# Designing a minibinder for a Brevundimonas adhesin-like protein

The target is a Brevundimonas protein containing a surface-adhesin protein E-like domain. Its binding site spans strands, loops and a short helical stretch, mixing acidic, basic and hydrophobic side chains. Every structure and binding outcome described here is computed rather than measured.

Target sequence: MTFATAALAILIGGLAPAGAAPSQDVEMLSSGAPAEWRRFSESDSSTYLVDMASIVRNGDDASIRVARVSKRLAPGEYRHTVDQFGARCRAGETRVETSSDVADDGVTADTFAADEPWTPAPVNSLDDAVREMACGETEPSRQSFDSIRAWIDAGRP

The starting 80-residue binder: MRRRREERSEREEREEEEKLKALEELLEILQEIAKTGKIKKEAKEALLAILEEYYEENRNGEYGFIYRRMIRVLEKMPVA

Computed backbone of the complex, before any changes:
Amino acid sequence: MTFATAALAILIGGLAPAGAAPSQDVEMLSSGAPAEWRRFSESDSSTYLVDMASIVRNGDDASIRVARVSKRLAPGEYRHTVDQFGARCRAGETRVETSSDVADDGVTADTFAADEPWTPAPVNSLDDAVREMACGETEPSRQSFDSIRAWIDAGRP
Amino acid sequence: MRRRREERSEREEREEEEKLKALEELLEILQEIAKTGKIKKEAKEALLAILEEYYEENRNGEYGFIYRRMIRVLEKMPVA
């Protein structure tokens, strides 16, 4: 087993040589942290939210989660979709990388690959707004919620 | 794909296949228009409302993914 002692010792000061190795360095802010859902857009039929805690940057690439919630839900229904967007910040391109259907309980999700190519995000499109947020160029001023269910229960502010 | 037990109506199976084919053709048309077109806000809203209603009615069935892809195409279209 390759031993990364120097990196761990620097960061934590009390290195556990084998056990402290990061086993999940692909998940950053969003893996164990509460979501920070904020409304940023809407159509006549749906409201769109972004999870500000899900933003990951790797050089010029960024990713962010976006929810779409129907305005027609009955009381006690919390179903929605969640798209994991990728963004190329300088090129101005986006794609959906994975997509999830979240059931009426607001929690149980079925996730699948979206199989989208990279394409330019047109000005005044949903994708361009998503890119701007993922790339740190803007953010919604609305309050954050740690789940879509909490946002719905609060009256969709 | 429909499970066969006692073939009650090959016409029903053909009609479903024709519907899926028509939906795939509509998706291709939307994708082609989206490459070069803009859409008026009112038309985009009307199409999204229709597609989201169909998506909600079909999200647990075979057609849900196609309506979701159509919604994505519209989401990317700039407003004129």
């Amino acid at each position: 087993m390759t031993f990364a002692t120097a990196a761990l010792a620097i960061l934590i000061g009390g290195l556990a040589p084998a056990g402290a190795a990061p086993s999940q360095d692909v998940e950053m802010l969003s893996s164990g942290a509460p979501a920070e859902w904020r409304r940023f857009s809407e159509s006549d039929s749906s409201t769109y939210l972004v999870d500000m805690a899900s933003i990951v940057r790797n050089g010029d690439d960024a990713s962010i989660r976006v929810a779409r919630v129907s305005k027609r839900l009955a009381p006690g229904e919390y179903r929605h979709t969640v798209d994991q967007f990728g963004a190329r910040c300088r090129a101005g391109e986006t794609r959906v990388e994975t997509s999830s259907d979240v059931a009426d309980d607001g929690v149980t999700a079925d996730t699948f690959a979206a199989d989208e190519p990279w394409t330019p995000a047109p000005v005044n499109s949903l994708d361009d707004a998503v890119r701007e947020m993922a790339c740190g160029e803007t953010e919604p001023s609305r309050q954050s919620f740690d789940s879509i269910r909490a946002w719905i229960d609060a009256g969709r502010p | 794909m429909r499970r066969r037990r006692e073939e009650r109506s090959e016409r029903e199976e053909r009609e479903e296949e024709e519907k899926l084919k028509a939906l795939e053709e509509l998706l291709e048309i939307l994708q082609e228009i989206a490459k070069t077109g803009k859409i008026k806000k009112e038309a985009k809203e009307a199409l999204l409302a229709i597609l989201e209603e169909y998506y909600e009615e079909n999200r647990n069935g075979e057609y849900g993914f196609i309506y979701r892809r159509m919604i994505r195409v519209l989401e990317k279209m700039p407003v004129a």

Each trial alters the best design so far, initially the starting binder, and its changes are dropped unless said to carry forward. Changed positions always belong to the binder.

## Trial 1: A to N at position 49, R to Y at 59, K to R at 76

Binder A49 grazes target S45, R59 lies against target R79, and K76 hydrogen-bonds to target T119. Is this variant predicted to outperform the best design so far?

Prediction: No, it underperforms. N49 hydrogen-bonds to target R72, Y59 stays against target R79, and R76 pairs with target D127. Binder E52 loses its hydrogen bond to target S45, which may offset these gains.

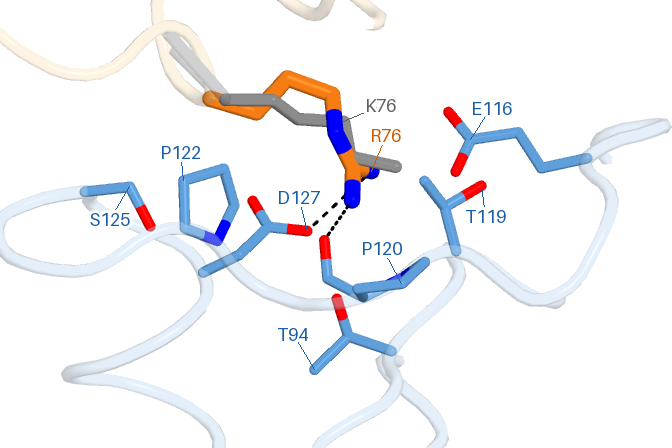
K to R at position 76 near target T119 and D127, with the old side chain gray, the new one orange and target residues blue. These views use one predicted model apiece and draw its polar contacts as dashes; the discussion ignores those that don't recur across predictions.

## Trial 2: E to F at position 45, K to E at 76

Binder E45 rests against target S43 and D44, bonding to the latter's backbone, while K76 bonds to target T119. Would this variant be expected to hold the target more firmly?

Prediction: No, less firmly. The binder moves, with F45 meeting target D44, S45 and R72, and E76 bonding to the backbone of target L126. New salt bridges form elsewhere, but binder E52 loses its bonds to target S45 and S46, a plausible cost.

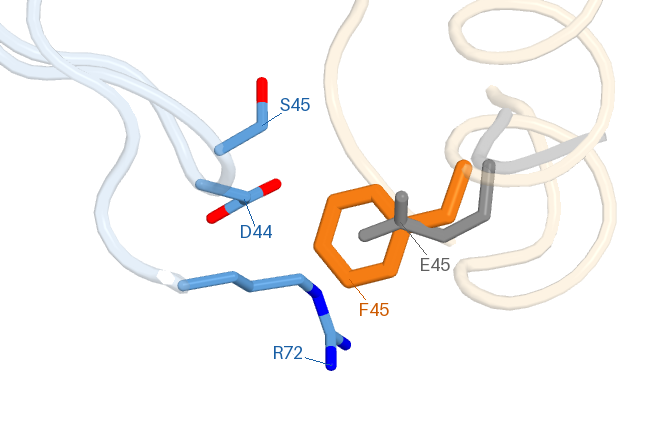
E to F at position 45 near target D44, S45 and R72, with the old binder overlaid on the new pose.

## Trial 3: E to H at position 53, E to R at 56, E to Y at 75

Binder E53 skims target R72, and E56 pairs with target R79. E75 touches target Y48 and L126, hydrogen-bonding to Y48 and pairing with target R68. Can you say whether these changes raise predicted binding?

Prediction: They don't; they lower it sharply, and no reliable complex emerges. Removing three acids near target arginines probably spoils the charge match, though no single change can be blamed.

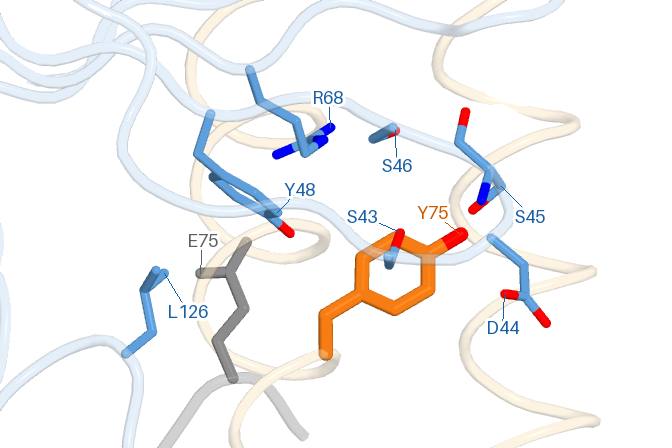
E to Y at position 75, overlaid on the earlier pose near target Y48, R68 and L126.

## Trial 4: E to M at position 52, R to S at 68

Binder E52 hydrogen-bonds to target S45 and S46 and pairs with target R68. The binder's own R68 reaches target T81, D83, S99, S100 and D101. Does this variant retain less predicted affinity?

Prediction: Yes, far less, and its placement is uncertain. Methionine cannot replace the acid's polar bonds, and serine is probably too short to span the strands. Either could matter.

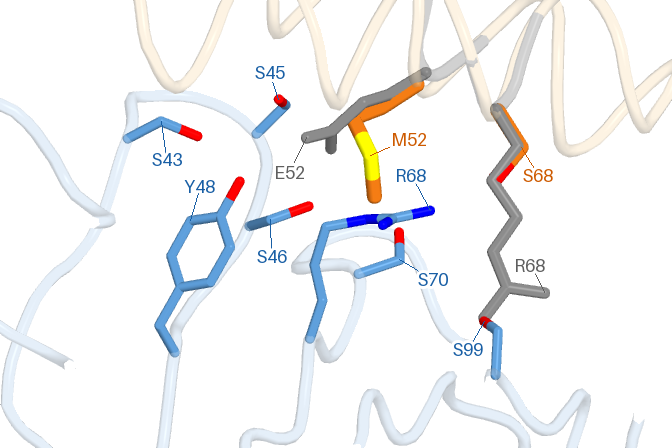
E to M at position 52 and R to S at 68, overlaid on the earlier pose near target S45, S46, R68 and S99.

## Trial 5: E to Q at position 45, A to Q at 49, R to S at 68

Binder E45 and A49 border the target's S43–S45 loop, while binder R68 forms salt bridges with target D83 and D101. Should this variant outperform the best design so far?

Prediction: No, it underperforms badly, with no dependable binding position. Serine at 68 is shared with the previous trial, making it a suspect, but it is never tested alone.

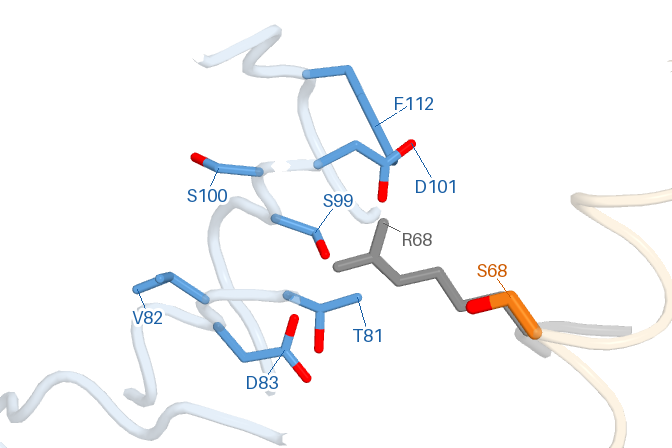
R to S at position 68, overlaid on the earlier pose near target D83, S99 and D101.

## Trial 6: R to K at position 2, R to W at 68

Binder R2 makes no lasting contact. Binder R68 pairs with target D83 and D101 but sits near the like-charged target R68. Would the modelled grip be firmer with these changes?

Prediction: Yes, firmer, and both carry forward. W68 lies against target D83, V96, S99, F112, A114 and E116, hydrogen-bonding to S99, while binder R59 takes up pairing with target D101. K2 stays clear of the target, so the broad ring filling a partly hydrophobic patch is the likelier explanation, though it is not tested separately.

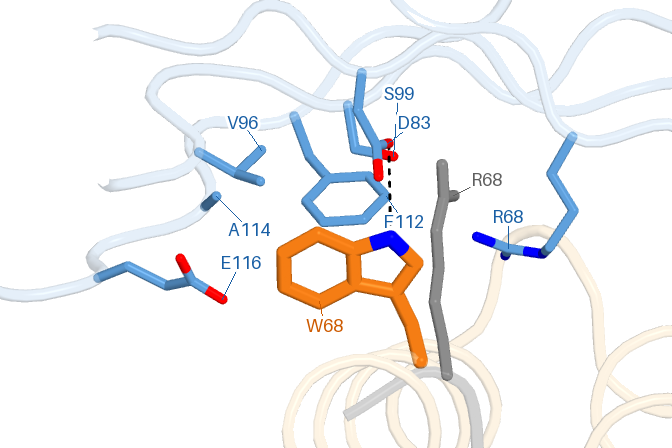
R to W at position 68 among target D83, V96, S99 and F112.

## Trial 7: E to A at position 52

Binder E52, in the second helix, hydrogen-bonds to target S45 and S46. Does alanine raise predicted binding?

Prediction: It doesn't; it lowers it greatly, leaving the complex ill-defined. Alanine, like the methionine tried earlier, cannot make these side-chain bonds, suggesting that they anchor the helix.

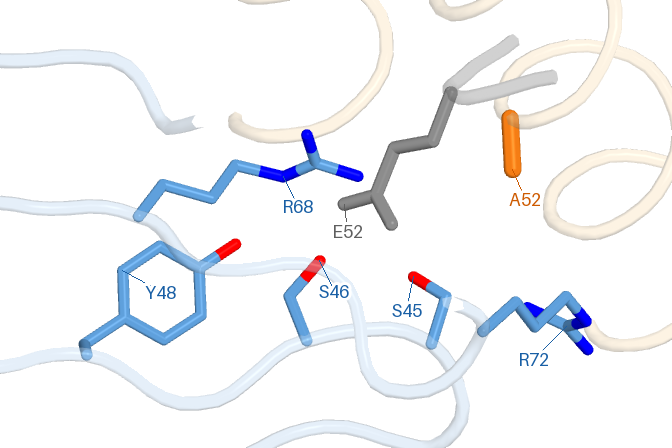
E to A at position 52 near target S45 and S46.

## Trial 8: V to L at position 79

Binder V79, in the tail, only brushes target N124. Is the leucine variant expected to retain less affinity?

Prediction: Yes, much less. L79 finds no lasting contact, and binder R59 no longer presses against target D101. These small differences do not explain so large a drop.

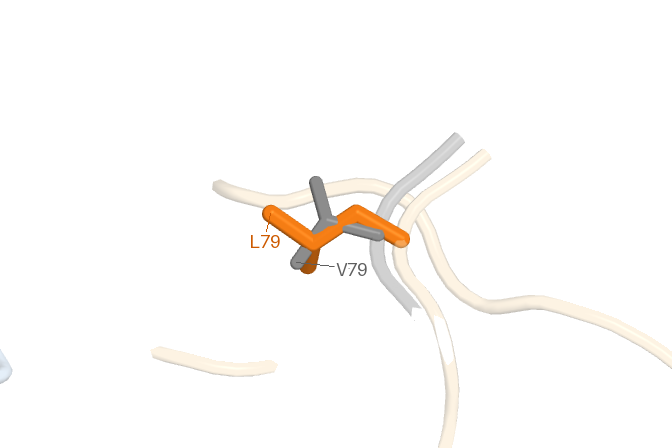
V to L at position 79, with no target residue close enough to draw.

## Trial 9: K to S at position 76

Binder K76, late in the third helix, hydrogen-bonds to target T119. Is serine predicted to outperform it?

Prediction: No, it underperforms by a wide margin, and the binder cannot be placed reliably. Serine probably lacks the reach and charge that suit this area near target E116 and D127.

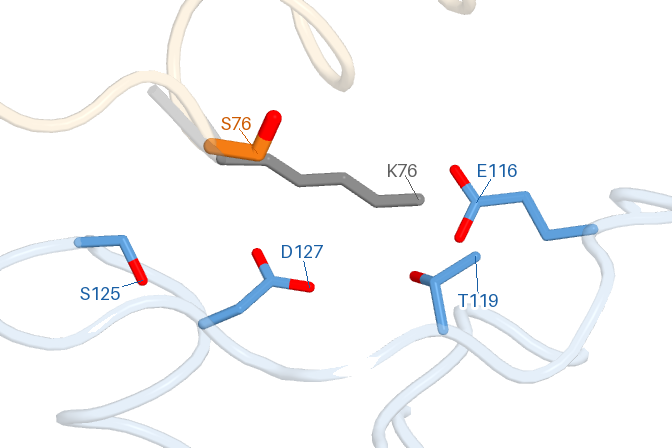
K to S at position 76, overlaid on the earlier pose near target E116, T119 and D127.

## Trial 10: K to E at position 76

Binder K76 still bonds to target T119. With glutamate there, would the binder be expected to hold on more firmly?

Prediction: No, far less firmly, with no trustworthy arrangement. Glutamate has more reach than serine but may be repelled by target E116 and D127.

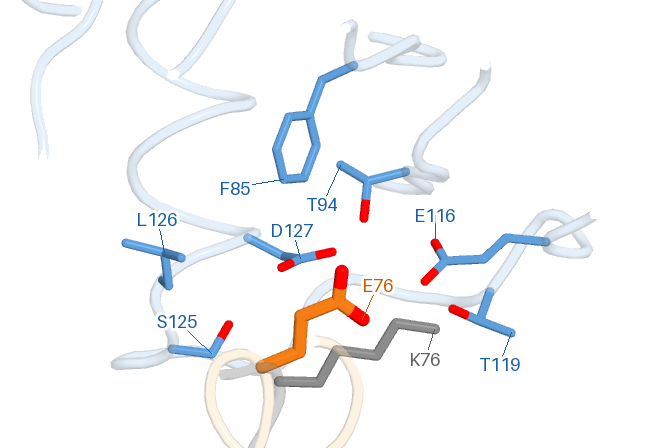
K to E at position 76, overlaid on the earlier pose near target E116, T119 and D127.

## Trial 11: N to L at position 60

Binder N60, in the loop before the third helix, lightly touches target D101 and D110. Can you say whether leucine raises predicted binding?

Prediction: It doesn't; it lowers it steeply, and the docking becomes uncertain. Such faint contacts explain little, though asparagine may support a turn that leucine suits poorly.

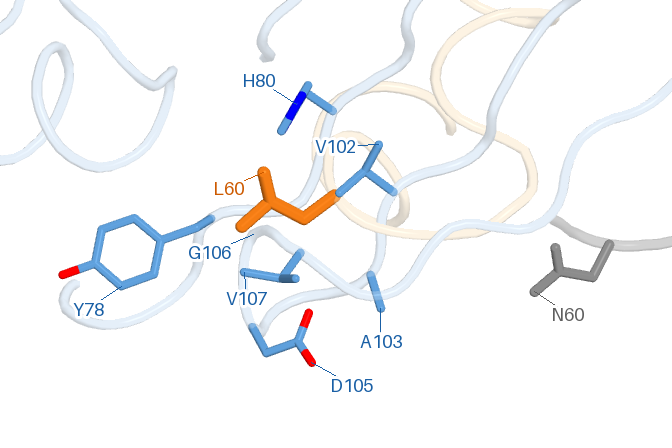
N to L at position 60, overlaid on the earlier pose near target H80, V102 and D105.

## Trial 12: F to K at position 65

Binder F65, in the third helix, has no persistent target contact. Does the lysine variant retain less computed affinity?

Prediction: No, it holds more, and the change carries forward. K65 lies along target F112 and binder I71 touches target R68, although binder K76 loses its bond to target T119. Lysine's flexible carbon chain can cover a ring while its charge probably suits the acidic surroundings.

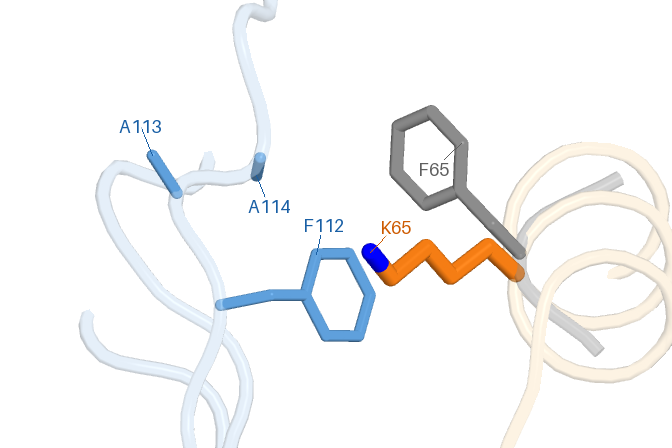
F to K at position 65 beside target F112, A113 and A114.

## Trial 13: K to S at position 76

Binder K76 now only skirts target E116, T119, P122, S125 and D127. In this setting, is serine predicted to outperform lysine?

Prediction: No, it underperforms severely, again without a well-defined complex. Lysine's value evidently goes beyond the bond to target T119, perhaps through longer-range attraction to the acids.

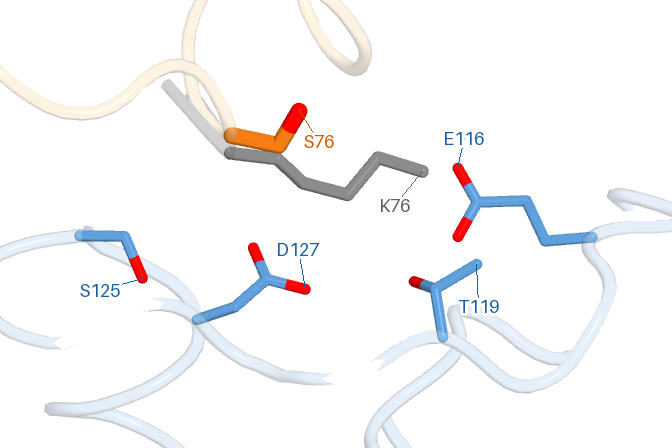
K to S at position 76, overlaid on the earlier pose near target E116, S125 and D127.

## Trial 14: E to D at position 53, R to K at 59, K to F at 76

Binder E53 pairs with target R72. R59 pairs with target D101 and bonds to the backbone at target H80 and V102, while K76 touches the target only lightly. Would these changes give a firmer modelled hold?

Prediction: No, a much weaker one, with no settled placement. Two changes keep their charge but shorten the reach, and the third removes the charge at 76. Their effects cannot be separated.

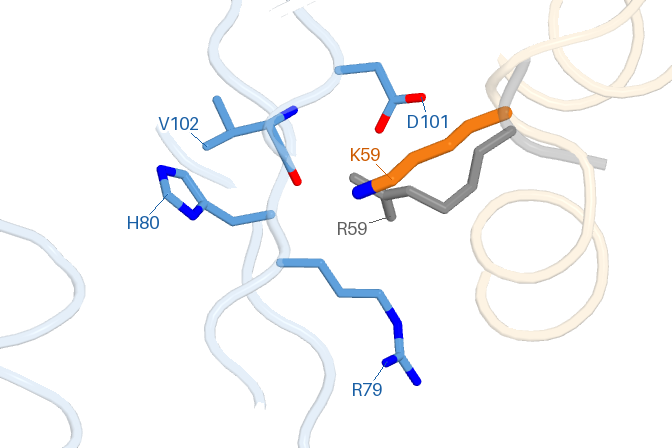
R to K at position 59, overlaid on the earlier pose near target H80, D101 and V102.

## Trial 15: R to K at position 4, L to E at 26, Y to F at 54

None of these binder residues keeps steady contact with the target. Do the changes raise predicted binding?

Prediction: They do, and all three carry forward. The binder repositions and E26 grazes target L8, while K4 and F54 remain out of contact. The contacts do not account for the gain.

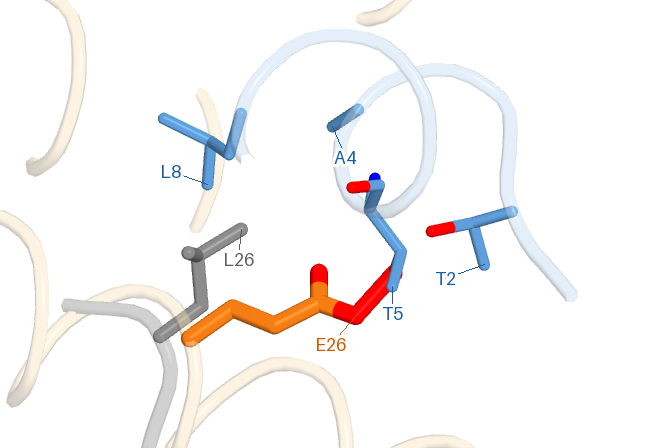
L to E at position 26 near target T5 and L8, with the old binder overlaid on the new pose.

## Trial 16: K to H at position 40, F to W at 54

Neither binder K40 nor F54 engages the target consistently. Is this variant expected to retain less affinity?

Prediction: Yes, far less. The new residues make no lasting contact either, but the binder shifts and its E75 loses a backbone hydrogen bond with target L126. The effect is probably indirect, perhaps through altered helix packing.

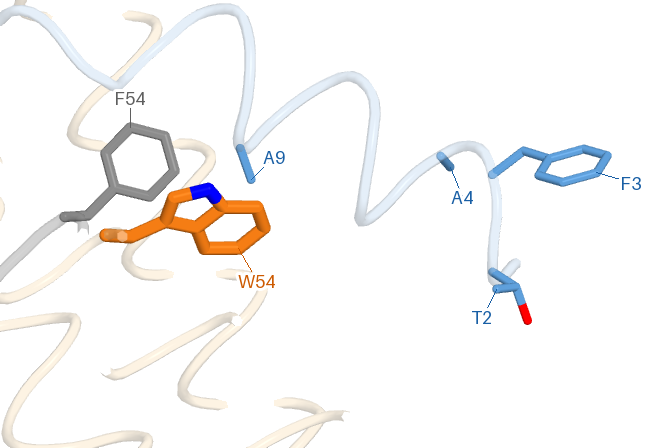
F to W at position 54 with target T2, F3, A4 and A9.

## Trial 17: G to K at position 64

Binder G64, early in the third helix, has no regular target contact. Is lysine predicted to outperform glycine?

Prediction: Yes, it outperforms, and the change carries forward. As the binder resettles, K64 lies against target D101 and F112 and forms salt bridges with target D101 and D110. Binder K65 gains bonds to target D115 and the A113 backbone. A long, helix-friendly side chain probably fills space that glycine leaves empty.

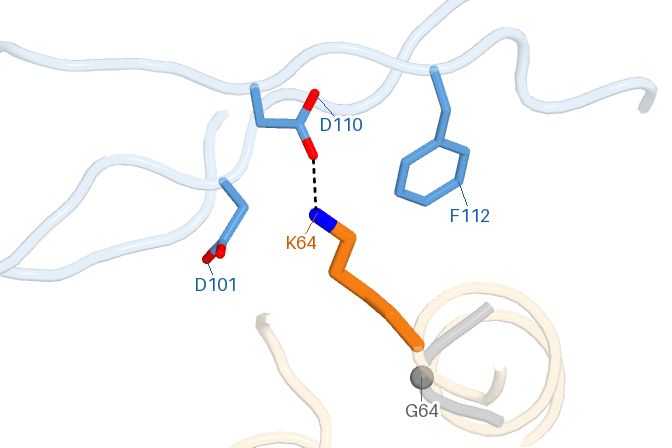
G to K at position 64 beside target D101, D110 and F112.

## Trial 18: K to E at position 64

Binder K64 touches target F112 and pairs with target D101 and D110. Would glutamate be expected to hold the target more firmly?

Prediction: No, about as firmly as before, so lysine stays. E64 still lies against target D101 and F112 despite the neighboring like charges. The binder adjusts, its Y55 bonding to target T81 and its N60 to target D101. These bonds may compensate, or side-chain length may matter more than charge here.

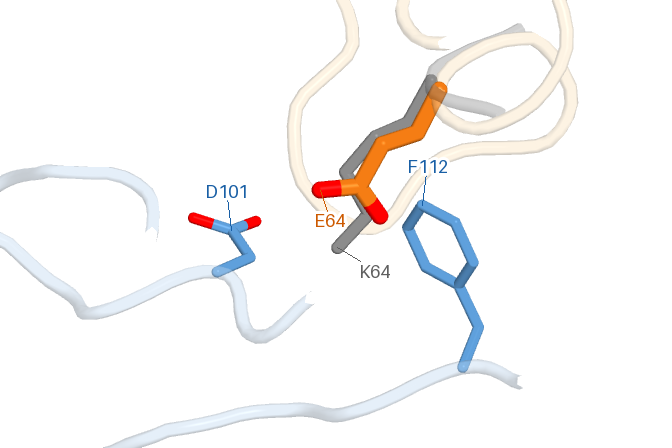
K to E at position 64 near target D101 and F112, with the old binder overlaid on the new pose.

## What this target wants

The best design overall comes from trial 17, carrying K2, K4, E26, F54, K64, K65 and W68. It is predicted to bind far better than the start, with a confidently modelled interface.

Its sequence: MKRKREERSEREEREEEEKLKALEEELEILQEIAKTGKIKKEAKEALLAILEEFYEENRNGEYKKIYWRMIRVLEKMPVA

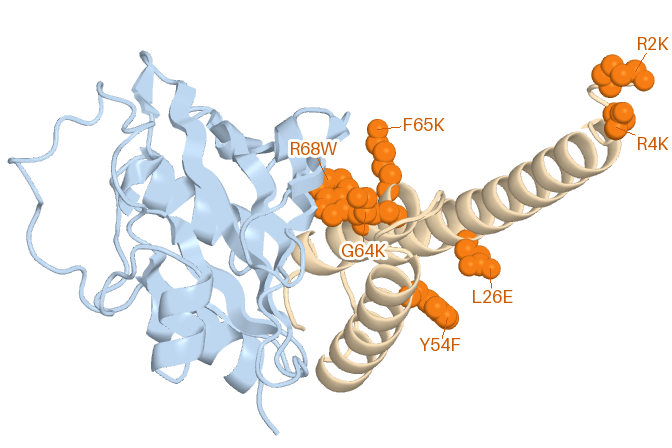
The whole final complex, with the target pale blue, the binder pale orange and side chains that differ from the start as orange spheres.

The predictions favor a third helix with tryptophan at 68 over target V96 and F112, a long side chain of either charge at 64, and lysines at 65 and 76 near target acids. Binder R72, never varied, covers target F85 and V96 and pairs with target E116 and D127.

They also favor keeping binder E52 for target S45 and S46. Binder E45 by target D44, E56 by target R79, R59 by target D101 and E75 by target Y48 and R68 seem worth preserving, though they change only in combinations.

The predictions argue against alanine at 52, serine or glutamate at 76, leucine at 60 or 79 and, less certainly, serine at 68. Even positions with little target contact can strongly affect predicted binding.